Mutating a minibinder against a Marinobacter lipocalin-like protein

The target was a lipocalin-like protein from an unclassified Marinobacter, and the sequence used may be a single domain of it.

Target sequence: MTKFIFALTATLLLTACGSSNIEPFLGTWIEVKDNGYEQMTLTVTKDSSDKVNMLHDRIITKTNVTFLVSDEKLVDLRNDQTKFELDGDYLVTVDADPTRYQKK

The binder was a helical minibinder of 73 residues.

Starting sequence: SLKDLINAKIAILEKGREDYKKSGEPIAVAKKMFKQIFSNADDDELNALADEIKENGFESVYDKLLAALKAAQ

Modelled complex:
Amino acid sequence: MTKFIFALTATLLLTACGSSNIEPFLGTWIEVKDNGYEQMTLTVTKDSSDKVNMLHDRIITKTNVTFLVSDEKLVDLRNDQTKFELDGDYLVTVDADPTRYQKK
Amino acid sequence: SLKDLINAKIAILEKGREDYKKSGEPIAVAKKMFKQIFSNADDDELNALADEIKENGFESVYDKLLAALKAAQ
């Protein structure tokens, strides 16, 4: 009785300890634009259990940035700023004029 | 119309090319030009642009941007 209850409690505590879920972020995201000219493409791949790599690709510019995944947000490890968050089926930038990305 | 939008962006690119040649701060001019073409460009993208210019020259960047804008028409 006691050992079984203790093991169940420990299991629940481990699953409740806020595991980062990177899976919703993985894949290819295409910038939502009204007229479709030269959209930014974000390619998001696994770095670790709680981090992703994001390749930003637009014409001549390519940047690769590693983000920490926390509570459906992508946190830039260089300055601890939240740069992206999930908004329904969209990935959106956290700024005054958000850019929206749709999964391919 | 999409053509009018693209022509406006090409005009920005052409002005940026001329300003780049005359400026004491040519990288800053190039970043401003790029931000006017792509208003949502962030600092990481603008710094990647600067690195591309330093490595391959502004005229290479100009040619690639012009080709991409014309292809979008």

The site on the target combined helical residues Tyr37 and Glu38, strand residues including Glu31, Arg58, Thr61 and Thr99, and loop residues including Asn35, Ile59, Ile60 and Arg78. The starting binder laid its first and fourth helices against Tyr37, with the fourth also covering Ile60, while a loop and the third helix met the area around Arg58 and Thr61.

All structures and binding effects here were computed, and would need experiments to confirm them. Each trial mutated the template, meaning the best design up to that point, and was compared with it.

Once A41P and L49R were in the sequence in trial 1, predicted affinity was far lower. The binder's loop residue Ala41 had grazed target Arg58, and its third-helix Leu49 had grazed Ile60 and Thr61. The variant could not be placed reliably on the target. Proline may have distorted the loop, or arginine may have been ill suited beside a hydrophobic isoleucine. Neither was kept.

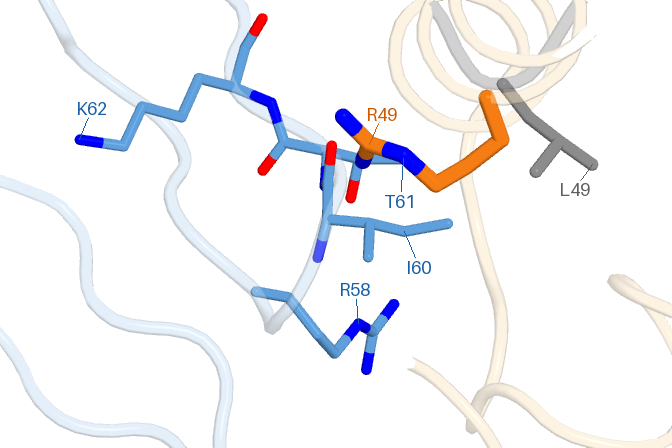
L49R overlaid on the template's pose, with the old side chain gray, the new one orange and target Arg58, Ile60, Thr61 and Lys62 blue. Each close-up shows one of several predicted models, with close polar atoms joined by dashes; some don't hold up in repeat predictions, and the text doesn't count them.

In trial 2, I37A and L49Y left the design a much weaker binder in the prediction. Binder Ile37, on the second helix, had only brushed target Tyr37. No dependable complex emerged, so lost bulk at position 37 could not be separated from possible crowding at 49. The pair was dropped.

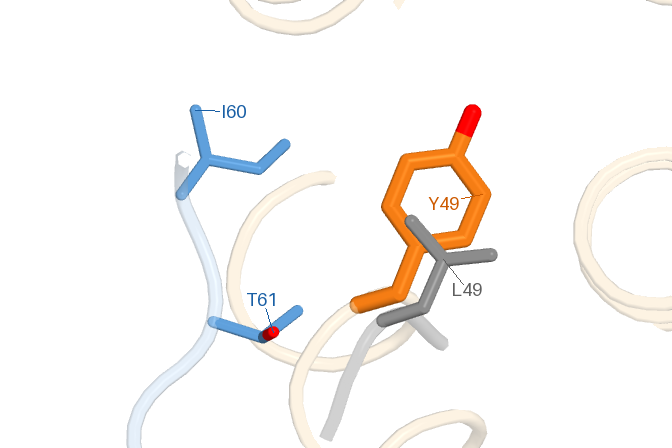
L49Y beside target Ile60 and Thr61.

F34Y and A71R, in trial 3, likely favored complex formation, according to the model. Phe34, on the binder's second helix, had scarcely reached target Thr61, whereas Tyr34 hydrogen-bonded to it and rested against Ile60. Position 71, on the fourth helix, made no lasting target contact before or after. Tyrosine, offering a ring to the isoleucine and a hydroxyl to the threonine, was the more plausible source of the gain, though it was not tested alone. Both mutations entered the template.

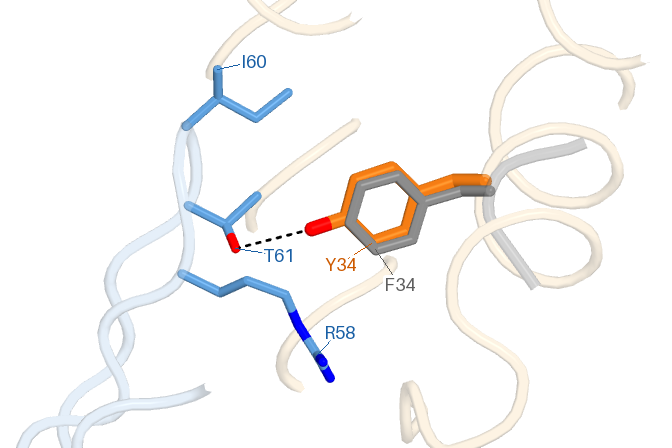
F34Y with target Arg58, Ile60 and Thr61.

Judged against this template, the E45K and L49F variant of trial 4 had a far looser predicted hold. Binder Glu45, on the third helix, had formed a salt bridge with target Arg58 and a hydrogen bond with Thr61. The variant had no trustworthy binding mode. Lysine would put a positive charge beside the arginine, though the bulky Phe49 may also have contributed. Both were discarded.

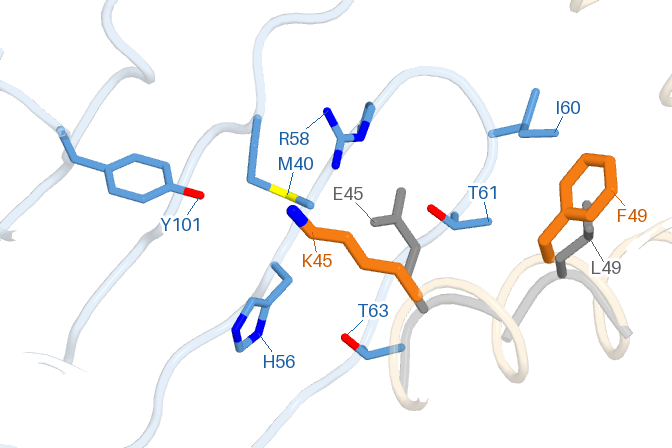
E45K and L49F overlaid on the template's pose, near target Arg58, Ile60 and Thr61.

With F38R in place in trial 5, modelled binding was much weaker. The binder's loop residue Phe38 had nestled against target Glu38, Arg58 and Ile59, and with arginine the complex became uncertain. A nearby glutamate might seem to invite a positive charge, but this spot apparently suited a ring that could cover Ile59 and the carbon stems of the charged residues. Phe38 stayed.

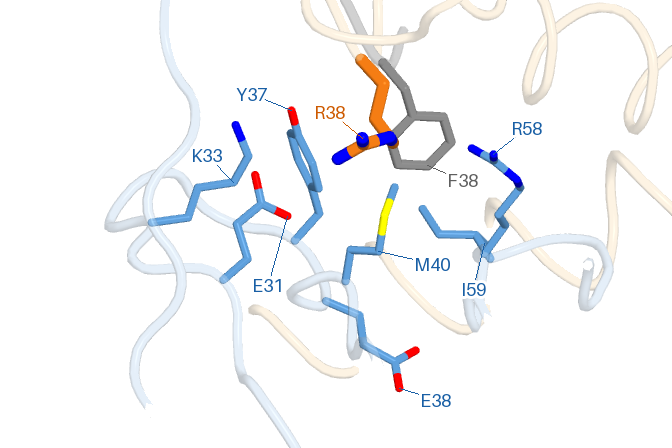
F38R among target Tyr37, Glu38, Arg58 and Ile59.

When I37G and L49M were made in trial 6, the binder was expected to bind worse. Met49 settled against target Ile60, and Gly37 stayed at the fringe of the site. Binder Phe38 traded Glu38 and Arg58 for Tyr37, Ser39 gained hydrogen bonds to target Lys33 and Glu38, and Tyr34 lost its bond to Thr61. Glycine may have loosened the helix and let the following loop shift. The template was unchanged.

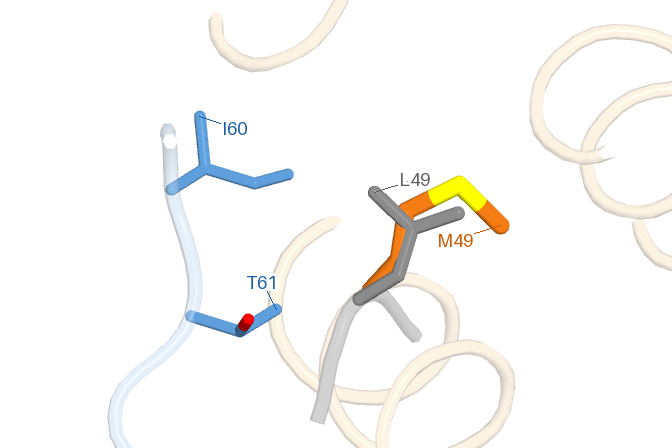
L49M next to target Ile60 and Thr61.

Once L49A was introduced in trial 7, predicted affinity was higher. Like leucine, alanine only skimmed target Ile60 and Thr61, and binder Glu45 actually lost its hydrogen bond to Thr61, so the contacts did not explain the gain. A small, helix-favoring residue may have let the surfaces sit together more easily, which would fit the poorer results of variants with large side chains here. L49A was carried forward.

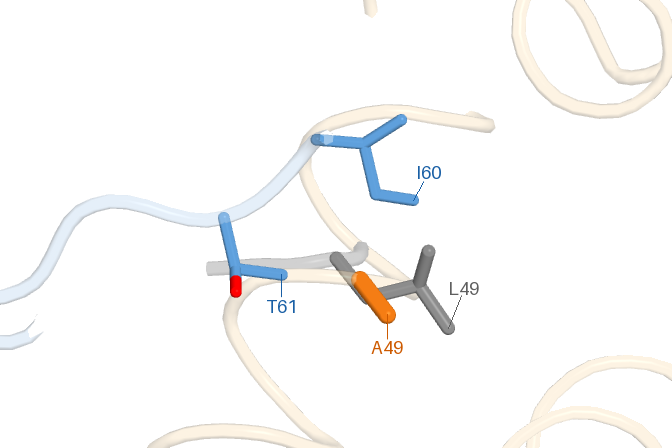
L49A facing target Ile60 and Thr61.

F38H and L65D, in trial 8, left the design a far weaker binder by computation, with no reliable placement. Histidine put a smaller, more polar ring where Phe38 had met target Glu38, Arg58 and Ile59. Aspartate put a charge where the binder's fourth-helix Leu65 had covered Ile59 and Ile60. Either could have spoiled the hydrophobic fit, and neither was retained.

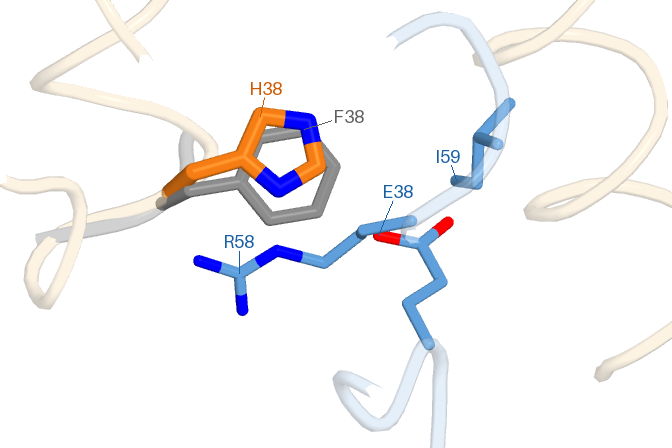
F38H overlaid on the template's pose, with target Glu38, Arg58 and Ile59.

Y34M, in trial 9, was predicted to disfavor complex formation. Methionine still lay against target Ile60 but gave up both tyrosine's packing and its hydrogen bond at Thr61. Binder Glu45 regained its own bond to Thr61, evidently without making up the loss. Hydrophobic contact with Ile60 alone seemed insufficient, and Tyr34 remained.

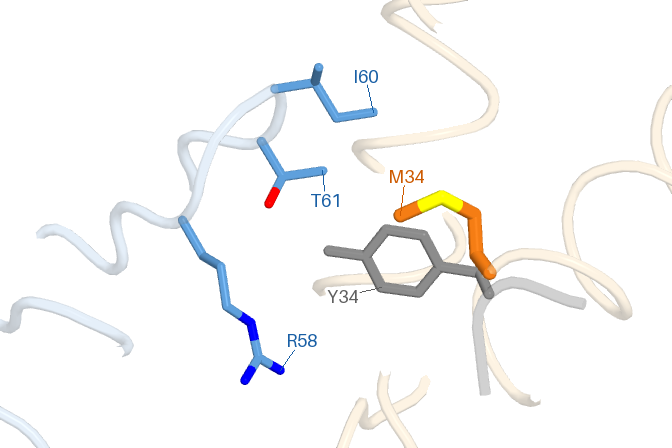
Y34M near target Arg58, Ile60 and Thr61.

Against the template, the L2V and L69M variant of trial 10 had a firmer modelled hold. Leu2, on the binder's first helix, had leaned on target Asn35 and Tyr37, while Val2 just brushed Asn35. On the fourth helix, Met69 kept leucine's contact with Tyr37 but not with Glu38. The thinner contacts gave no clear explanation, although flexible methionine often fits well against aromatic rings. Both mutations joined the template, with their separate effects unknown.

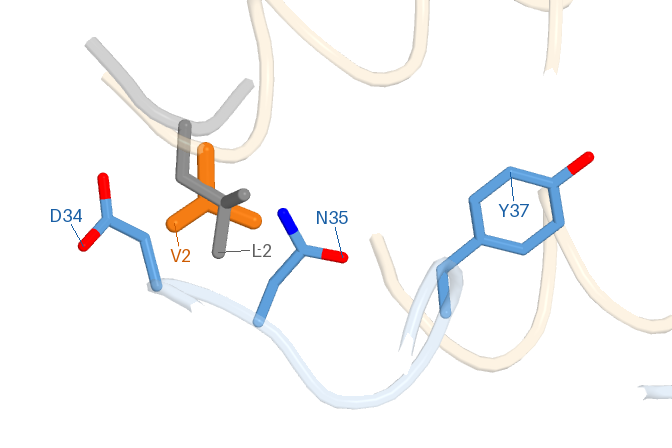
L2V beside target Asp34, Asn35 and Tyr37.

With E45R in place in trial 11, computed binding was far weaker. Glu45 had paired with target Arg58 and lain against Thr61, and the variant found no convincing position. This lone mutation replaced an attraction with a probable repulsion, suggesting that charge reversal could also have accounted for trial 4. It was rejected.

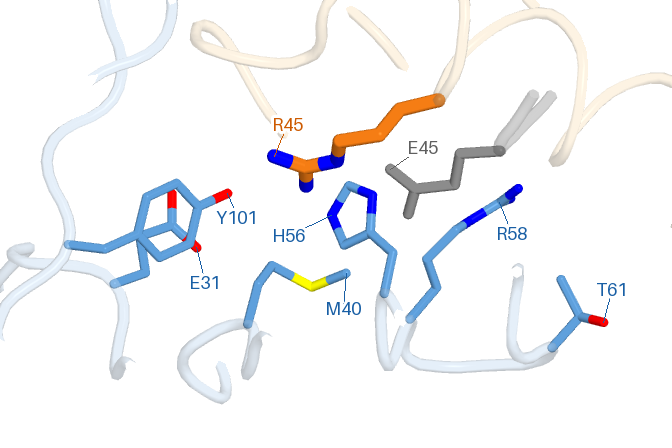
E45R near target Glu31, Arg58 and Thr61.

When I37M and E45T were made in trial 12, the binder was expected to bind much worse, and its placement was again unresolved. Binder Ile37 had been marginal to target Tyr37 and Glu38. Threonine, short and neutral, could not supply the salt bridge to Arg58, so losing the acid may have been costly even without a reversal. Met37 was not excluded as a cause, and both were dropped.

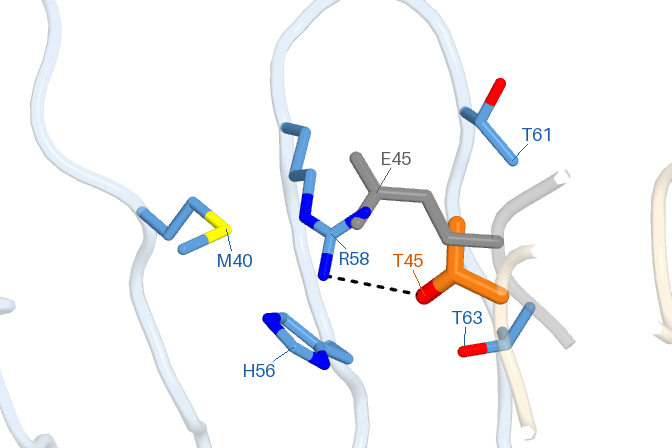
E45T with target Arg58, Thr61 and Thr63.

Once F38A and A41Q were present in trial 13, predicted affinity was much lower. Ala38 lost target Ile59 and hardly reached Glu38 or Arg58, while Gln41 merely grazed Arg58, as alanine had. Binder Ile37 and Ser39 gained hydrogen bonds to target Tyr37 and Glu38, respectively, but Tyr34 let go of Thr61 and Asn40 lost its bond to Glu31. The ring had probably both filled space and positioned its neighbors. Neither mutation was adopted.

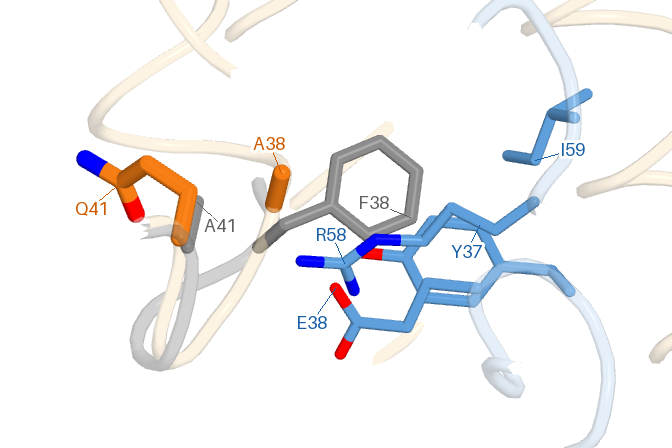
F38A and A41Q opposite target Tyr37, Glu38, Arg58 and Ile59.

In trial 14, L5F and L65K left the design a far weaker predicted binder, without a credible complex. The binder's first-helix Leu5 had been in only faint contact with target Asn35. Lysine at 65 brought a charge to Ile59 and Ile60, making it the likelier cause, though Phe5 could have disturbed the binder's own packing. The template stood.

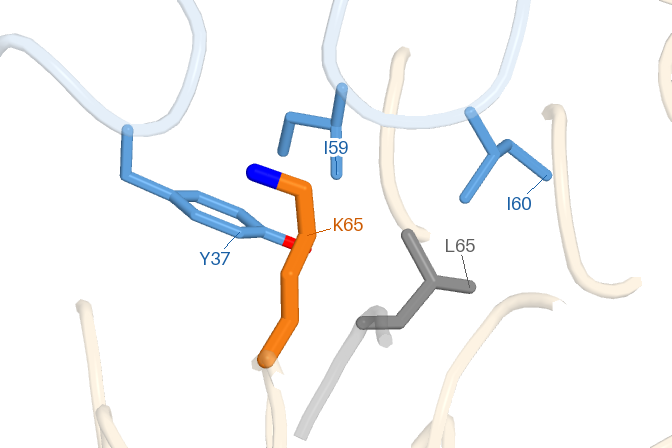
L65K overlaid on the template's pose, near target Tyr37, Ile59 and Ile60.

L65D alone, in trial 15, was computed to strongly disfavor complex formation, and the variant could not be positioned with confidence. Burying a carboxylate against target Ile59 and Ile60 would strip away its water without offering a polar partner. This mutation might therefore have sufficed to cause the loss in trial 8. Leu65 was retained.

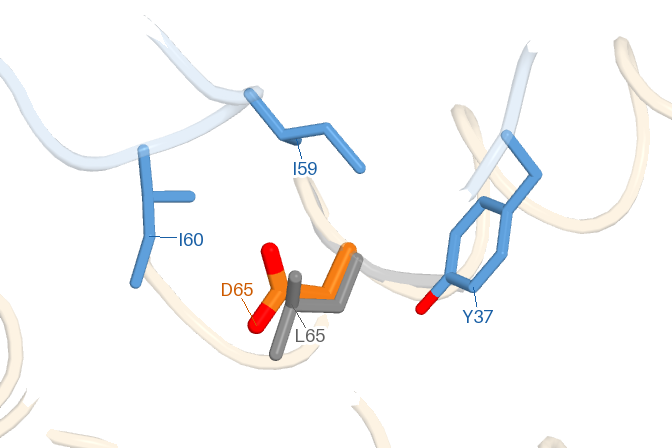
L65D overlaid on the template's pose, facing target Tyr37, Ile59 and Ile60.

Judged against the template, the L65F and A72I variant of trial 16 had a much looser predicted hold. Phe65 kept target Ile59 but lost Ile60, and Ile72, near the binder's end, added Glu38 to alanine's contact with Tyr37. Binder Glu52 moved against Ile60, and Lys9 came close to the like-charged target Lys33. The extra bulk may have shifted the binder, suggesting that shape mattered as well as hydrophobicity. Both were set aside.

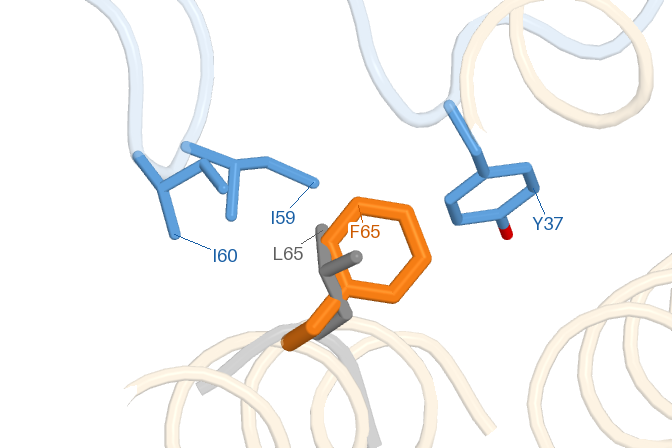
L65F with target Tyr37, Ile59 and Ile60.

With A49L and K64M in place in trial 17, modelled binding was far weaker. Leu49 still only skimmed target Ile60 and Thr61, and fourth-helix Met64 lay against Ile60 as lysine had. Binder Glu45 recovered its hydrogen bond to Thr61, while Tyr34 stopped packing there. Undoing L49A probably contributed, but these small shifts did not explain so large a drop. The pair was discarded.

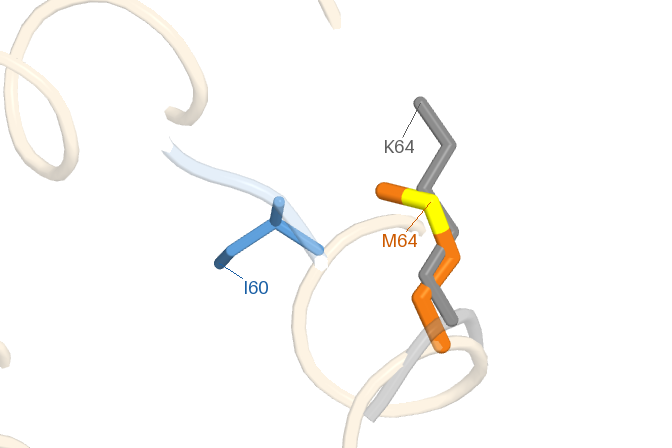
K64M beside target Ile60.

When Y34F and E52P were made in trial 18, the binder was expected to bind far worse. Phe34 pressed against target Arg58, Ile60 and Thr61 but had no hydroxyl for the hydrogen bond, and binder Glu45 shifted its packing from Thr61 to Arg58. Pro52 met Ile60 more closely than glutamate had, yet proline could have disrupted the third helix. Either mutation may have been responsible, and neither was kept.

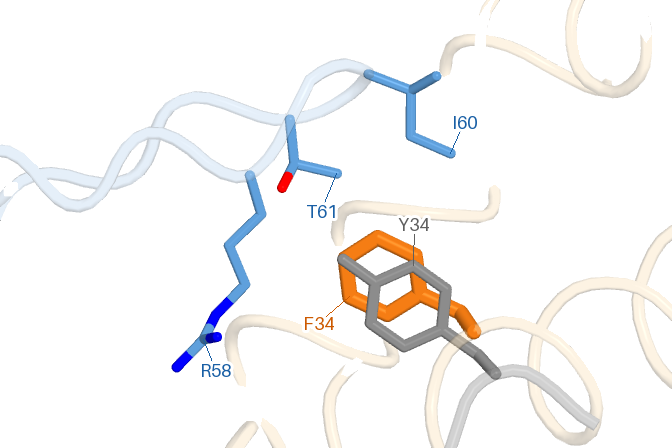
Y34F among target Arg58, Ile60 and Thr61.

Once K9T and A41M were in the sequence in trial 19, predicted affinity was far lower, with no dependable binding mode. In the template, first-helix Lys9 lay along target Tyr37 and formed a salt bridge with Glu38. Threonine lacked both the reach and the charge for this, though the larger Met41 might also have crowded Arg58. The template was retained.

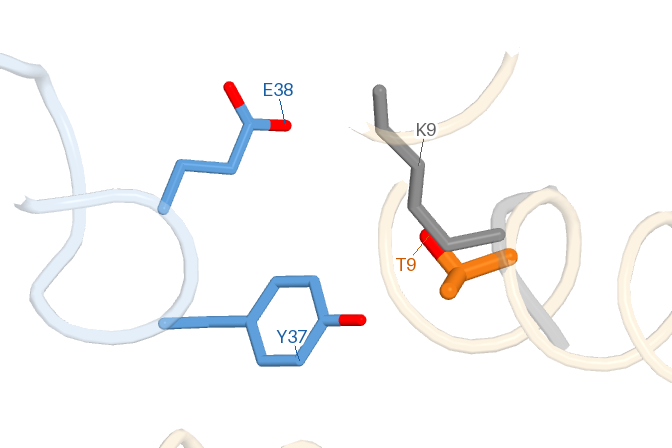
K9T overlaid on the template's pose, with target Tyr37 and Glu38.

The best design was the one from trial 10, carrying L2V, F34Y, L49A, L69M and A71R. It was predicted to bind far better than the starting design, through a confidently modelled interface.

Final sequence: SVKDLINAKIAILEKGREDYKKSGEPIAVAKKMYKQIFSNADDDELNAAADEIKENGFESVYDKLLAAMKRAQ

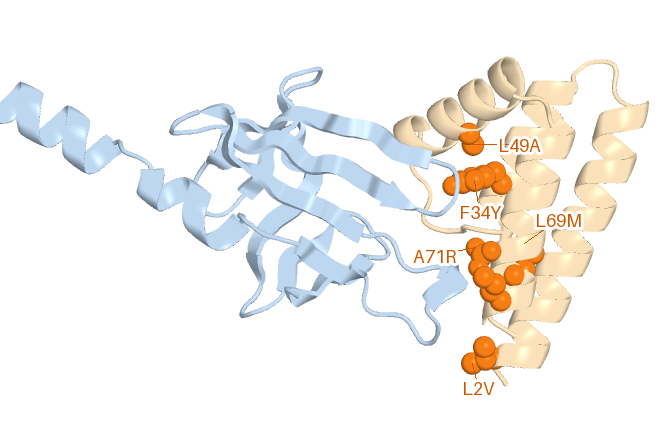
The whole final complex, with the target pale blue, the binder pale orange and the side chains that differ from the start as orange spheres.

The predictions favored a close, uncharged fit over the target's Ile59 and Ile60, with aromatic Phe38 and aliphatic Leu65 on the binder, flanked by Val61, Lys64 and Ala68. They favored tyrosine at binder position 34, to cover Ile60 while hydrogen-bonding to Thr61, an acid at 45 to pair with Arg58, and a small residue at 49. Target Tyr37 was covered by binder Ile6, Ala68, Met69, Ala72 and the stem of Lys9, whose charge met Glu38. Binder Asn40 hydrogen-bonded to Glu31, Arg58 and Thr99, and Asp44 paired with Arg78, although neither position was varied.

The clearest things to avoid, on these predictions, were a positive charge at binder position 38 or 45, an acid at 65, and methionine in place of Tyr34. Paired mutations also argued, less directly, against shrinking Phe38 or Lys9, adding bulk at 49, 65 or 72, and putting proline or glycine in the interface helices.